# Nanobody variants against a Pontibacter DUF4296 protein

Our target was a DUF4296 domain-containing protein from Pontibacter, possibly just one domain of it. The site was a largely helical surface with a short loop, offering a mix of hydrophobic and charged side chains.

The target sequence: MIPQPKMVRILADIHTVEALIEQHVSYPDTALMVFNKEQADILEKHGVKQEEFKATYDYYLNHIAEMDKLYEIVVDTLSVRESKEQAAQGIQPQEQDPAPAGPVPPTVN

The starting binder, a nanobody of 115 residues: QLQLVESGGGLVQAGGSMRLSCAASRNLYDDFVGWHRQAPGKQRELVAKIYGISEGYADSVKGRFTISRDNTKNTVYLQMNSLKVEDTAVYYCAAIDFHELHIYWGQGTQVTVSS

Predicted structure:
Amino acid sequence: MIPQPKMVRILADIHTVEALIEQHVSYPDTALMVFNKEQADILEKHGVKQEEFKATYDYYLNHIAEMDKLYEIVVDTLSVRESKEQAAQGIQPQEQDPAPAGPVPPTVN
Amino acid sequence: QLQLVESGGGLVQAGGSMRLSCAASRNLYDDFVGWHRQAPGKQRELVAKIYGISEGYADSVKGRFTISRDNTKNTVYLQMNSLKVEDTAVYYCAAIDFHELHIYWGQGTQVTVSS
Repeated sequence: MIPQPKMVRILADIHTVEALIEQHVSYPDTALMVFNKEQADILEKHGVKQEEFKATYDYYLNHIAEMDKLYEIVVDTLSVRESKEQAAQGIQPQEQDPAPAGPVPPTVN
Repeated sequence: QLQLVESGGGLVQAGGSMRLSCAASRNLYDDFVGWHRQAPGKQRELVAKIYGISEGYADSVKGRFTISRDNTKNTVYLQMNSLKVEDTAVYYCAAIDFHELHIYWGQGTQVTVSS
């Protein structure tokens, strides 16, 4: 059973990867391959096995009130990540703006 | 912080060829690397990607563009053949760093295809 704080970090990382893939990987077969590999790497980074993650996730699927509380924290974590990313875009490095010869900077989410 | 620098853009006649380079501050093998382009008044689109040994292309460039990587030079290339006026755009190299959970963009390089 993965402790809740670590489970929050894993799920936040997984959803962040999903968002990056959805936004920037427009090829469905490639998107699935990338997601599967990167999900495995996330679990390895946090020192958890796939079976341990599945067992913990299945616990939450069978305990809806605890899943709701878990995802409140996950959503808050993702919202903080998104707010920091948007602030960085709004306060782009003035000297290092990656504007091309054209006027439009790269779009990031 | 991953840094990406594009080069190789310029003016070329329709039917011609051009190779873009994306030099990185580190090896990109574990990253999702894409070439995107944005024409005036249009949305940015992913035209080619490389991830490990997997390569992919938008239908509009398939058969004409080839993405490749040289890990000894930390560089990703876009070979563009049979260029069309509609290929005119600013081309951006991008890499998704899955350890930092962030996408990094180069500055862009202008490609202009004249008829």

Nothing was measured in a lab: the structures were predicted, and each effect was judged from the computed interface. Residues are numbered sequentially along each chain, not by an antibody scheme. Every substitution was in the binder, and each variant was built on and compared with the best design so far, the working design.

## 1. Position 101

We began in CDR3, with arginine in place of Leu101, which lay against the target's Asp13 and Thr16. What this did, basically, was sharply reduce predicted binding, so the starting design stayed.

No reliable pose emerged. Arginine might have seemed a natural partner for an aspartate, but the spot probably suited a compact hydrophobic side chain better.

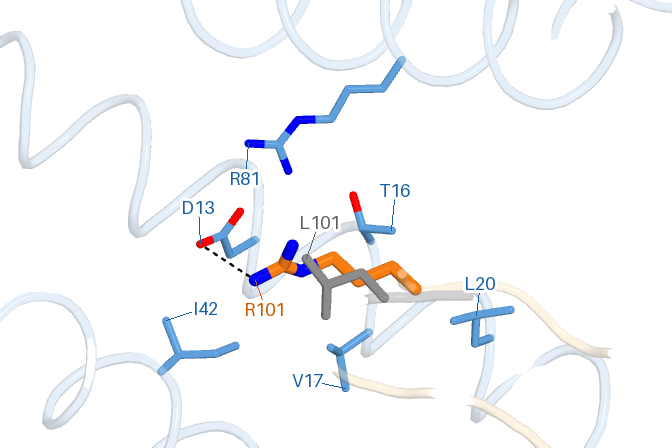
Arginine (orange) in place of Leu101 (gray), with target residues in blue, including Asp13, Thr16 and Arg81. Dashes in these pictures mark polar contacts in a single prediction; the text goes by what most predictions agree on, which may be fewer bonds.

## 2. Position 103

Next came serine in place of Ile103, a CDR3 residue resting on the target's His24. Scoring this variant suggested far better binding, and it became the working design.

Serine kept the contact and added a hydrogen bond to that histidine, against which the binder's His36 and Trp105 now also packed. The binder's Lys49 lost its packing with target Tyr27, as did Ser54 with target Met33. A small polar side chain plausibly let the histidine settle closer to the framework.

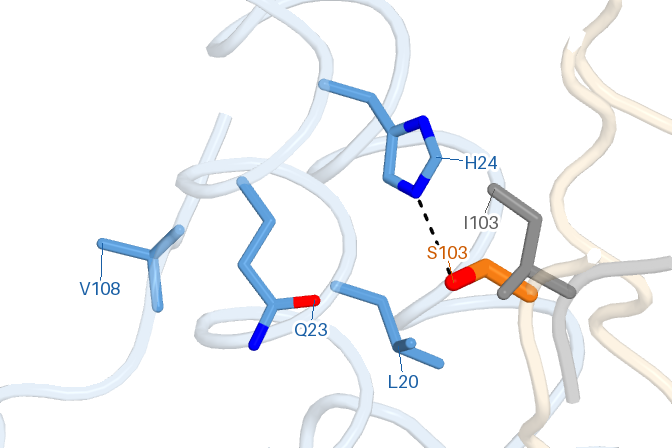
Serine in place of Ile103, with target Leu20, Gln23 and His24.

## 3. Position 102

One position back, we had arginine in place of His102, which touched and hydrogen-bonded to the target's Glu85. Predicted binding surpassed that of the working design, and the arginine was carried forward.

It lay against the same glutamate and formed a salt bridge. A longer, positively charged side chain likely suited this acidic partner better than a mostly neutral histidine.

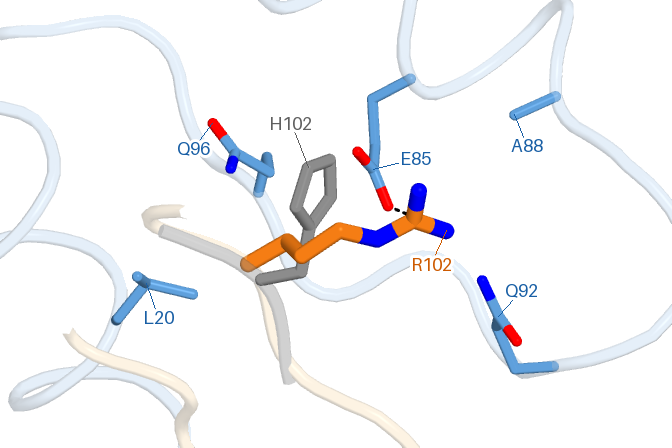
Arginine in place of His102, with target Leu20, Glu85 and Ala88.

## 4. Position 55

In CDR2 came isoleucine in place of Glu55, which had no lasting contact with the target. Under this variant, the modelled interaction was essentially unaffected, and the working design stood.

Isoleucine found no steady partner either, which presumably explained why so different a side chain mattered so little.

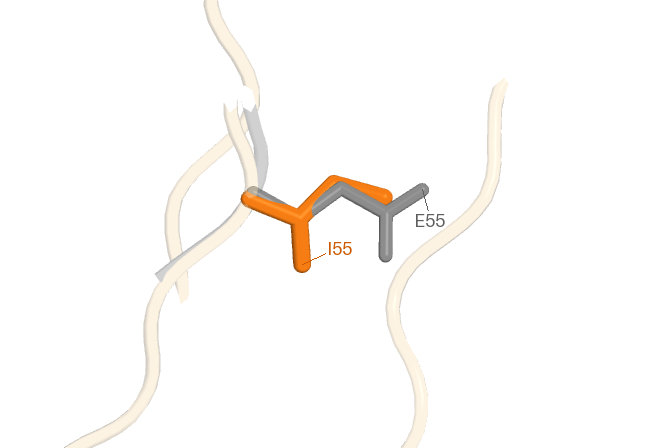
Isoleucine in place of Glu55, with no target residue near enough to draw.

## 5. Position 103

This variant had histidine in place of Ser103, the residue that sat against the target's His24 and hydrogen-bonded to it. Computed binding was greatly diminished, and serine stayed.

The binder could not be placed with confidence. A ring was probably too bulky for the space serine occupied.

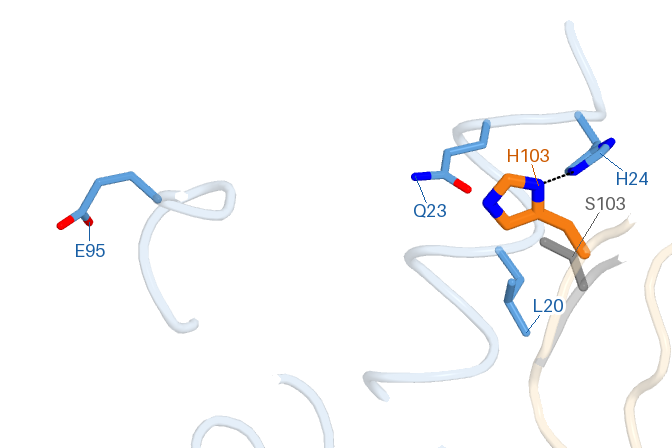
Histidine in place of Ser103, with target Leu20, Gln23 and His24.

## 6. Positions 51, 58, 94 and 102

Four substitutions came together: asparagine in place of Tyr51, tryptophan in place of Ala58, leucine in place of Ala94 and lysine in place of Arg102. Tyr51 had covered target Met33, Val34 and Lys37 and hydrogen-bonded to Glu38. Ala58 had a backbone hydrogen bond to target Tyr27, Ala94 grazed target His24, and Arg102 paired with target Glu85. What the set did, basically, was cut predicted binding severely, and it was dropped.

Trp58 packed against target Tyr27, and Leu94 against target His24, which lost its contact with the binder's His36. Asn51 only brushed target Val34, and Lys102 scarcely reached target Leu20 and Glu85. Losing the tyrosine's broad contact was a plausible cause, though no substitution could be singled out.

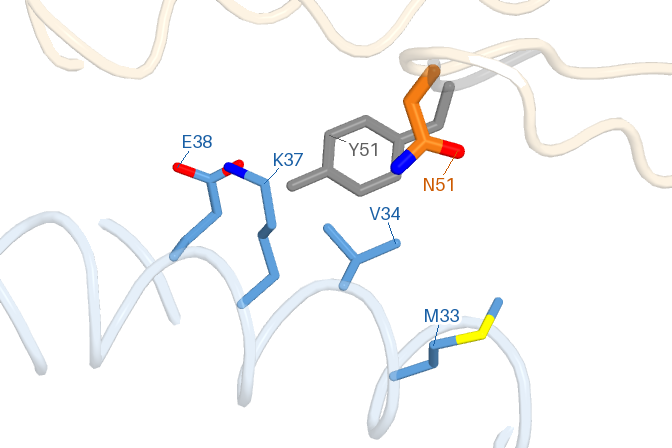
Asparagine in place of Tyr51, with target Met33, Val34, Lys37 and Glu38.

## 7. Position 98

Back in CDR3, we had leucine in place of Phe98, whose ring lay against the target's Val17, Val34 and Glu38. Scoring it suggested much poorer binding, so phenylalanine remained.

There was no dependable pose to inspect. Hydrophobicity alone was apparently not enough, perhaps because leucine could not fill the space of a flat ring.

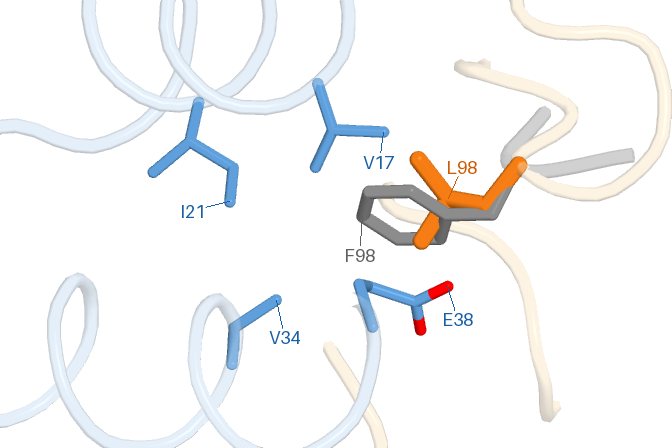
Leucine in place of Phe98, with target Val17, Ile21, Val34 and Glu38.

## 8. Position 32

In CDR1 came valine in place of Phe32, which contacted the target's Val25 and Val34. Predicted binding trailed far behind that of the working design, which was kept.

The complex had no convincing arrangement. Valine was probably too short to span the two target valines, one in the loop and one on a helix.

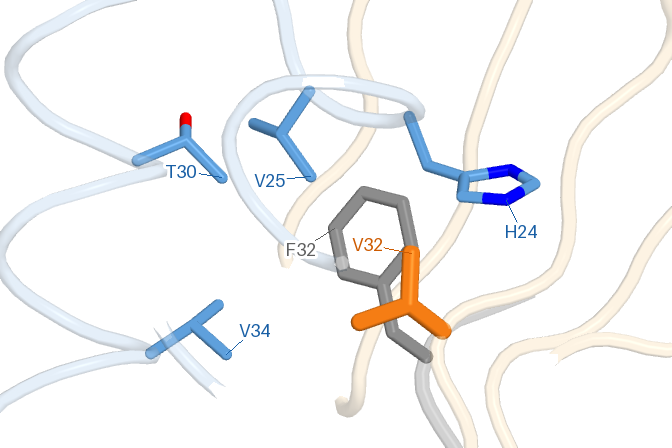
Valine in place of Phe32, with target Val25, Thr30 and Val34.

## 9. Position 98

Then came tryptophan in place of Phe98, at the contact with target Val17, Val34 and Glu38. Under this variant, the modelled interaction was disfavoured, and the substitution was set aside.

Tryptophan kept those partners and even added a hydrogen bond to the glutamate, so the contacts alone did not explain the loss. The larger ring may have fitted less comfortably, though it cost less than leucine had.

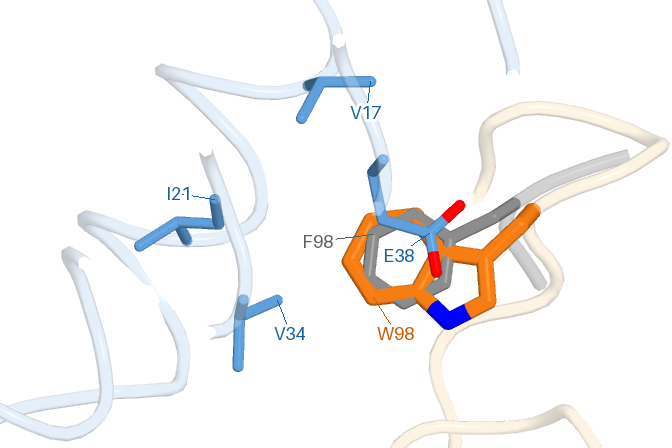
Tryptophan in place of Phe98, with target Val17, Ile21, Val34 and Glu38.

## 10. Position 94

At the base of CDR3, we had glutamine in place of Ala94, which only just reached the target's His24. Expected binding was heavily diminished, and alanine stayed.

No trustworthy pose was found. With the binder's His36, Ser103 and Trp105 already gathered around that histidine, there was likely little room for a longer side chain.

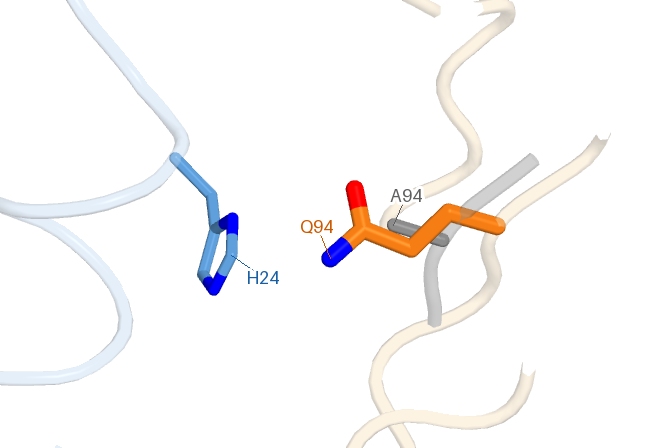
Glutamine in place of Ala94, with target His24.

## 11. Positions 32, 53, 54 and 102

This variant combined isoleucine in place of Phe32, aspartate in place of both Ile53 and Ser54, and lysine in place of Arg102. Phe32 had rested on target Val25 and Val34, Ile53 had no steady partner, Ser54 skimmed target Met33, and Arg102 formed its salt bridge with target Glu85. What the combination did, basically, was lower predicted binding steeply, and none of it was kept.

The binder's placement was uncertain. Given the earlier valine result, losing the ring at position 32 was a reasonable suspect, but this variant did not isolate it.

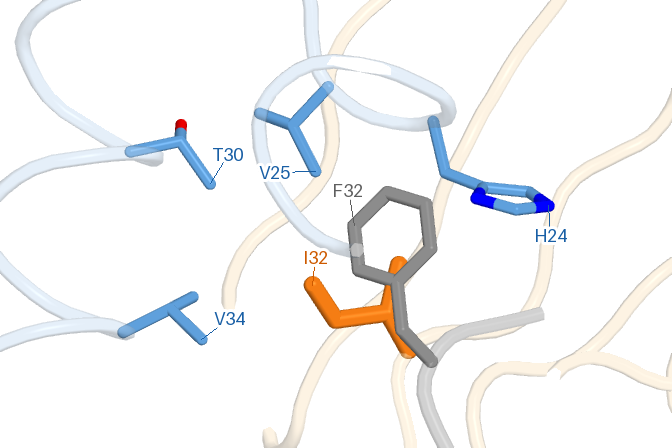
Isoleucine in place of Phe32, with target Val25, Thr30 and Val34.

## 12. Position 101

Next was aspartate in place of Leu101, the neighbour of target Asp13 and Thr16. Scoring this suggested far poorer binding, and leucine was retained.

The prediction did not settle on a pose. Repulsion from the target's aspartate may have contributed, but since both charges had now fared badly, the simpler inference was a need for nonpolar packing.

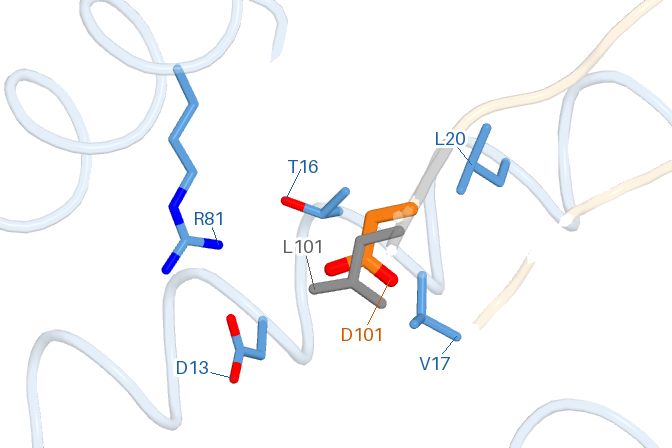
Aspartate in place of Leu101, with target Asp13, Thr16 and Arg81.

## 13. Position 103

Here we had leucine in place of Ser103, the hydrogen-bonding partner of target His24. Computed binding fell far short of the working design's, so serine remained.

No contacts could be read reliably. Isoleucine, histidine and leucine had now all ranked well below serine, pointing to a need for small size, a hydroxyl, or both.

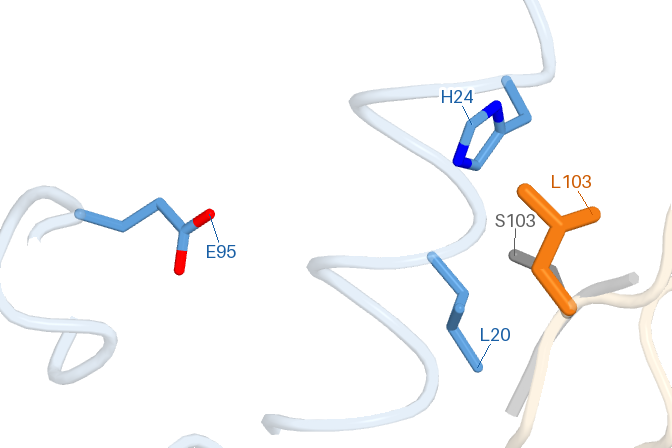
Leucine in place of Ser103, with target Leu20, His24 and Glu95.

## 14. Position 32

This variant carried leucine in place of Phe32, which bridged target Val25 and Val34. The interaction was predicted to be disfavoured, and the working design was unchanged.

Leucine still reached both valines, and the loss was smaller than with valine at this position. Its extra length probably preserved some packing without matching the ring's broad surface.

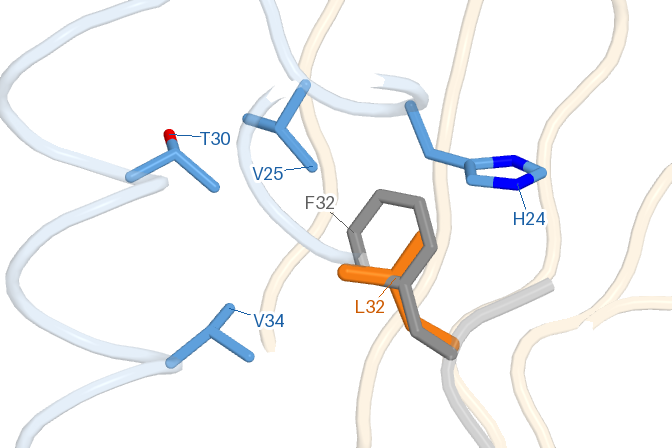
Leucine in place of Phe32, with target Val25, Thr30 and Val34.

## 15. Position 98

Then we had tyrosine in place of Phe98, adding a hydroxyl to the ring that met target Val17, Val34 and Glu38. Modelled binding was greatly diminished, and phenylalanine stayed.

Without a credible pose, the reason remained a guess. The ring's tip may have pointed into a tight, nonpolar space where a hydroxyl was harder to accommodate than tryptophan's differently shaped ring.

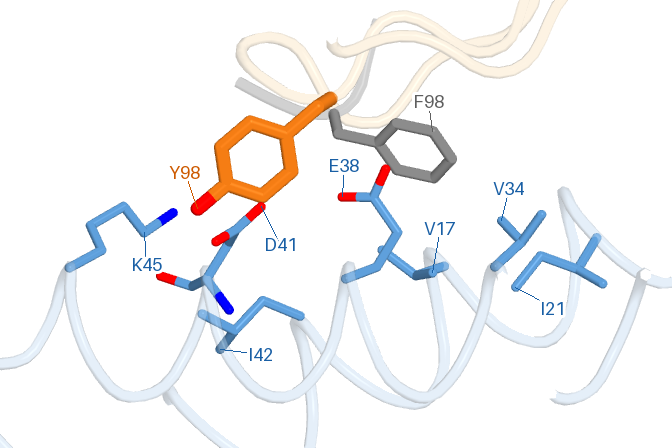
Tyrosine in place of Phe98, with target residues including Val17, Ile21, Val34 and Glu38.

## 16. Positions 32, 57, 102 and 103

This set put serine in place of Phe32, glycine in place of Tyr57, tyrosine in place of Arg102 and glutamate in place of Ser103. Phe32 had contacted target Val25 and Val34, and Tyr57 lightly touched target Tyr27. Arg102 and Ser103 had held target Glu85 and His24, respectively. What these substitutions did, basically, was reduce expected binding drastically, and they were discarded.

No clear binding mode remained. Positions 32 and 103 had each been sensitive alone, so several losses may have added up, in unknown shares.

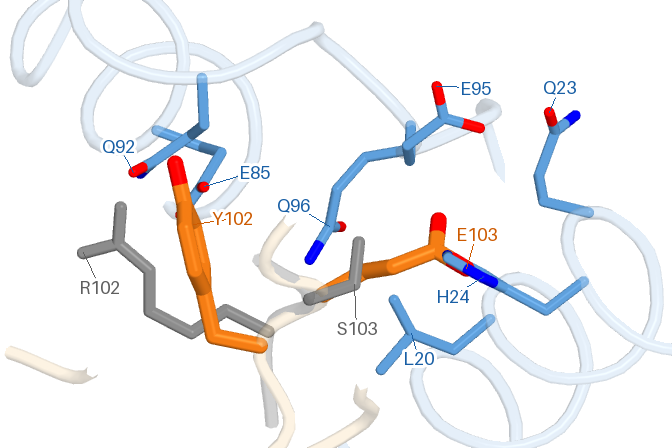
Glutamate in place of Ser103 and tyrosine in place of Arg102, laid onto the earlier design's pose, with target Leu20, His24 and Glu85.

## 17. Positions 49, 53, 55 and 99

This set put leucine in place of Lys49, aspartate in place of Ile53, isoleucine in place of Glu55 and lysine in place of His99. Lys49, in CDR2, had leaned on target Thr30, while the others had no persistent target contact. Scoring the variant suggested better binding, and all four substitutions entered the working design.

Leu49 packed against target Tyr27 as well as Thr30, and the other three still had no steady partner. A hydrophobic side chain beside the tyrosine ring was the most visible explanation, but the gain belonged to the group.

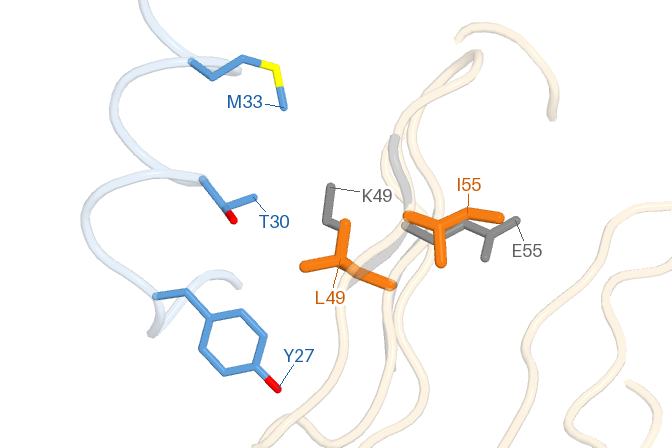
Leucine in place of Lys49 and isoleucine in place of Glu55, with target Tyr27, Thr30 and Met33.

## 18. Position 96

In CDR3 came phenylalanine in place of Ile96, which sat against the target's Leu20 and His24. Predicted binding trailed that of the working design by a wide margin, so isoleucine stayed.

The binder adopted a different pose, with Phe96 against target Val75, outside the original site. The ring presumably did not fit where isoleucine had.

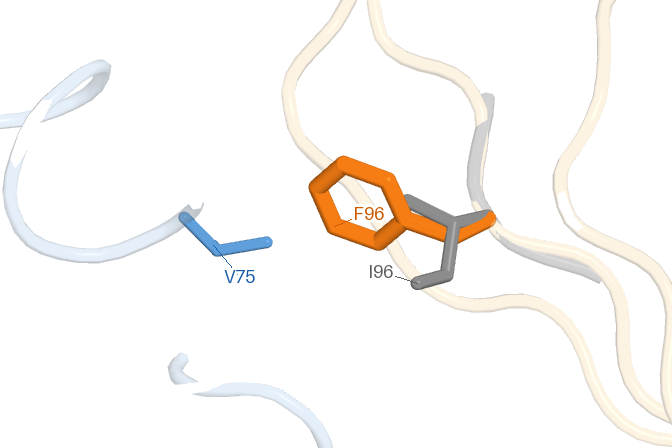
Phenylalanine in place of Ile96, with the old binder laid onto the variant's pose and target Val75 drawn.

## 19. Position 102

This variant had lysine in place of Arg102, which lay along target Glu85 and formed a salt bridge with it. The computed interaction was about the same, and arginine was retained.

Lysine kept the packing without the salt bridge. That suggested a long, positive side chain near the glutamate mattered more than the particular bond.

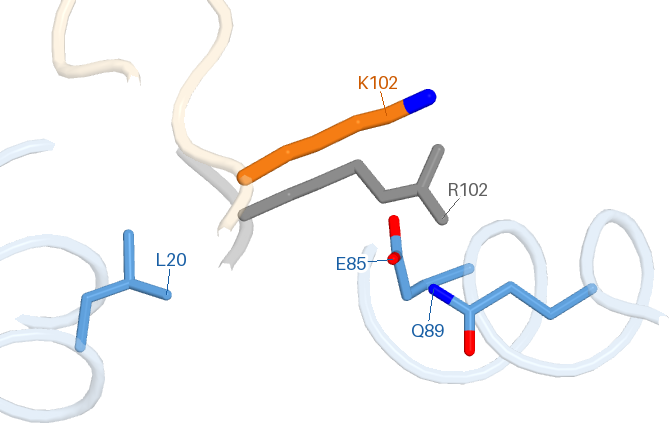
Lysine in place of Arg102, with target Leu20, Glu85 and Gln89.

## The overall best design

Variant 17 ranked highest, with a confidently modelled interface and predicted binding far better than the start's. It carried Leu49, Asp53, Ile55, Lys99, Arg102 and Ser103.

Its sequence: QLQLVESGGGLVQAGGSMRLSCAASRNLYDDFVGWHRQAPGKQRELVALIYGDSIGYADSVKGRFTISRDNTKNTVYLQMNSLKVEDTAVYYCAAIDFKELRSYWGQGTQVTVSS

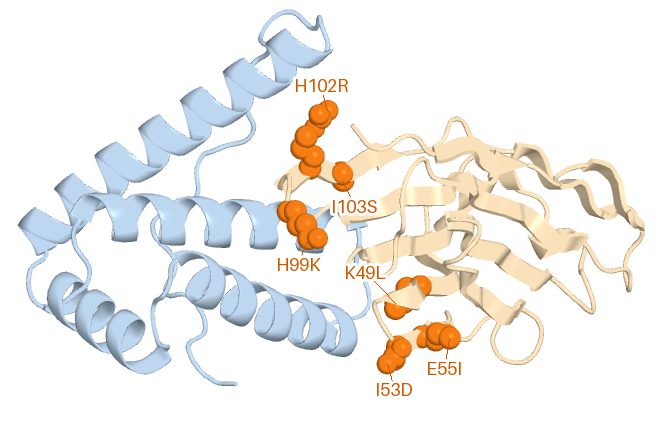
The whole final complex, with the target pale blue, the binder pale orange and the side chains that differ from the start as orange spheres.

So what did this target want from a binder? The predictions favoured closely fitted hydrophobic side chains: Phe32 across target Val25 and Val34, Phe98 against target Val17, Ile21, Val34 and Glu38, Ile96 on target Leu20 and His24, and Leu101 beside target Asp13 and Thr16. Around target His24 they favoured small residues, Ala94 and a hydrogen-bonding Ser103, alongside the binder's His36 and Trp105. Opposite target Glu85, they favoured arginine or lysine at position 102.

The best model also placed Tyr51 on the target helix bearing Met33 to Glu38, and Leu49 against target Tyr27, although both positions were changed only in groups. The binder's Leu46 and Ala58 held that same tyrosine through backbone hydrogen bonds.

The predictions argued against charge at binder position 101, extra bulk at 94, 96 or 103, and smaller side chains at 32. At 98 they disfavoured even tyrosine and tryptophan, suggesting that fit there counted for more than an added hydrogen bond.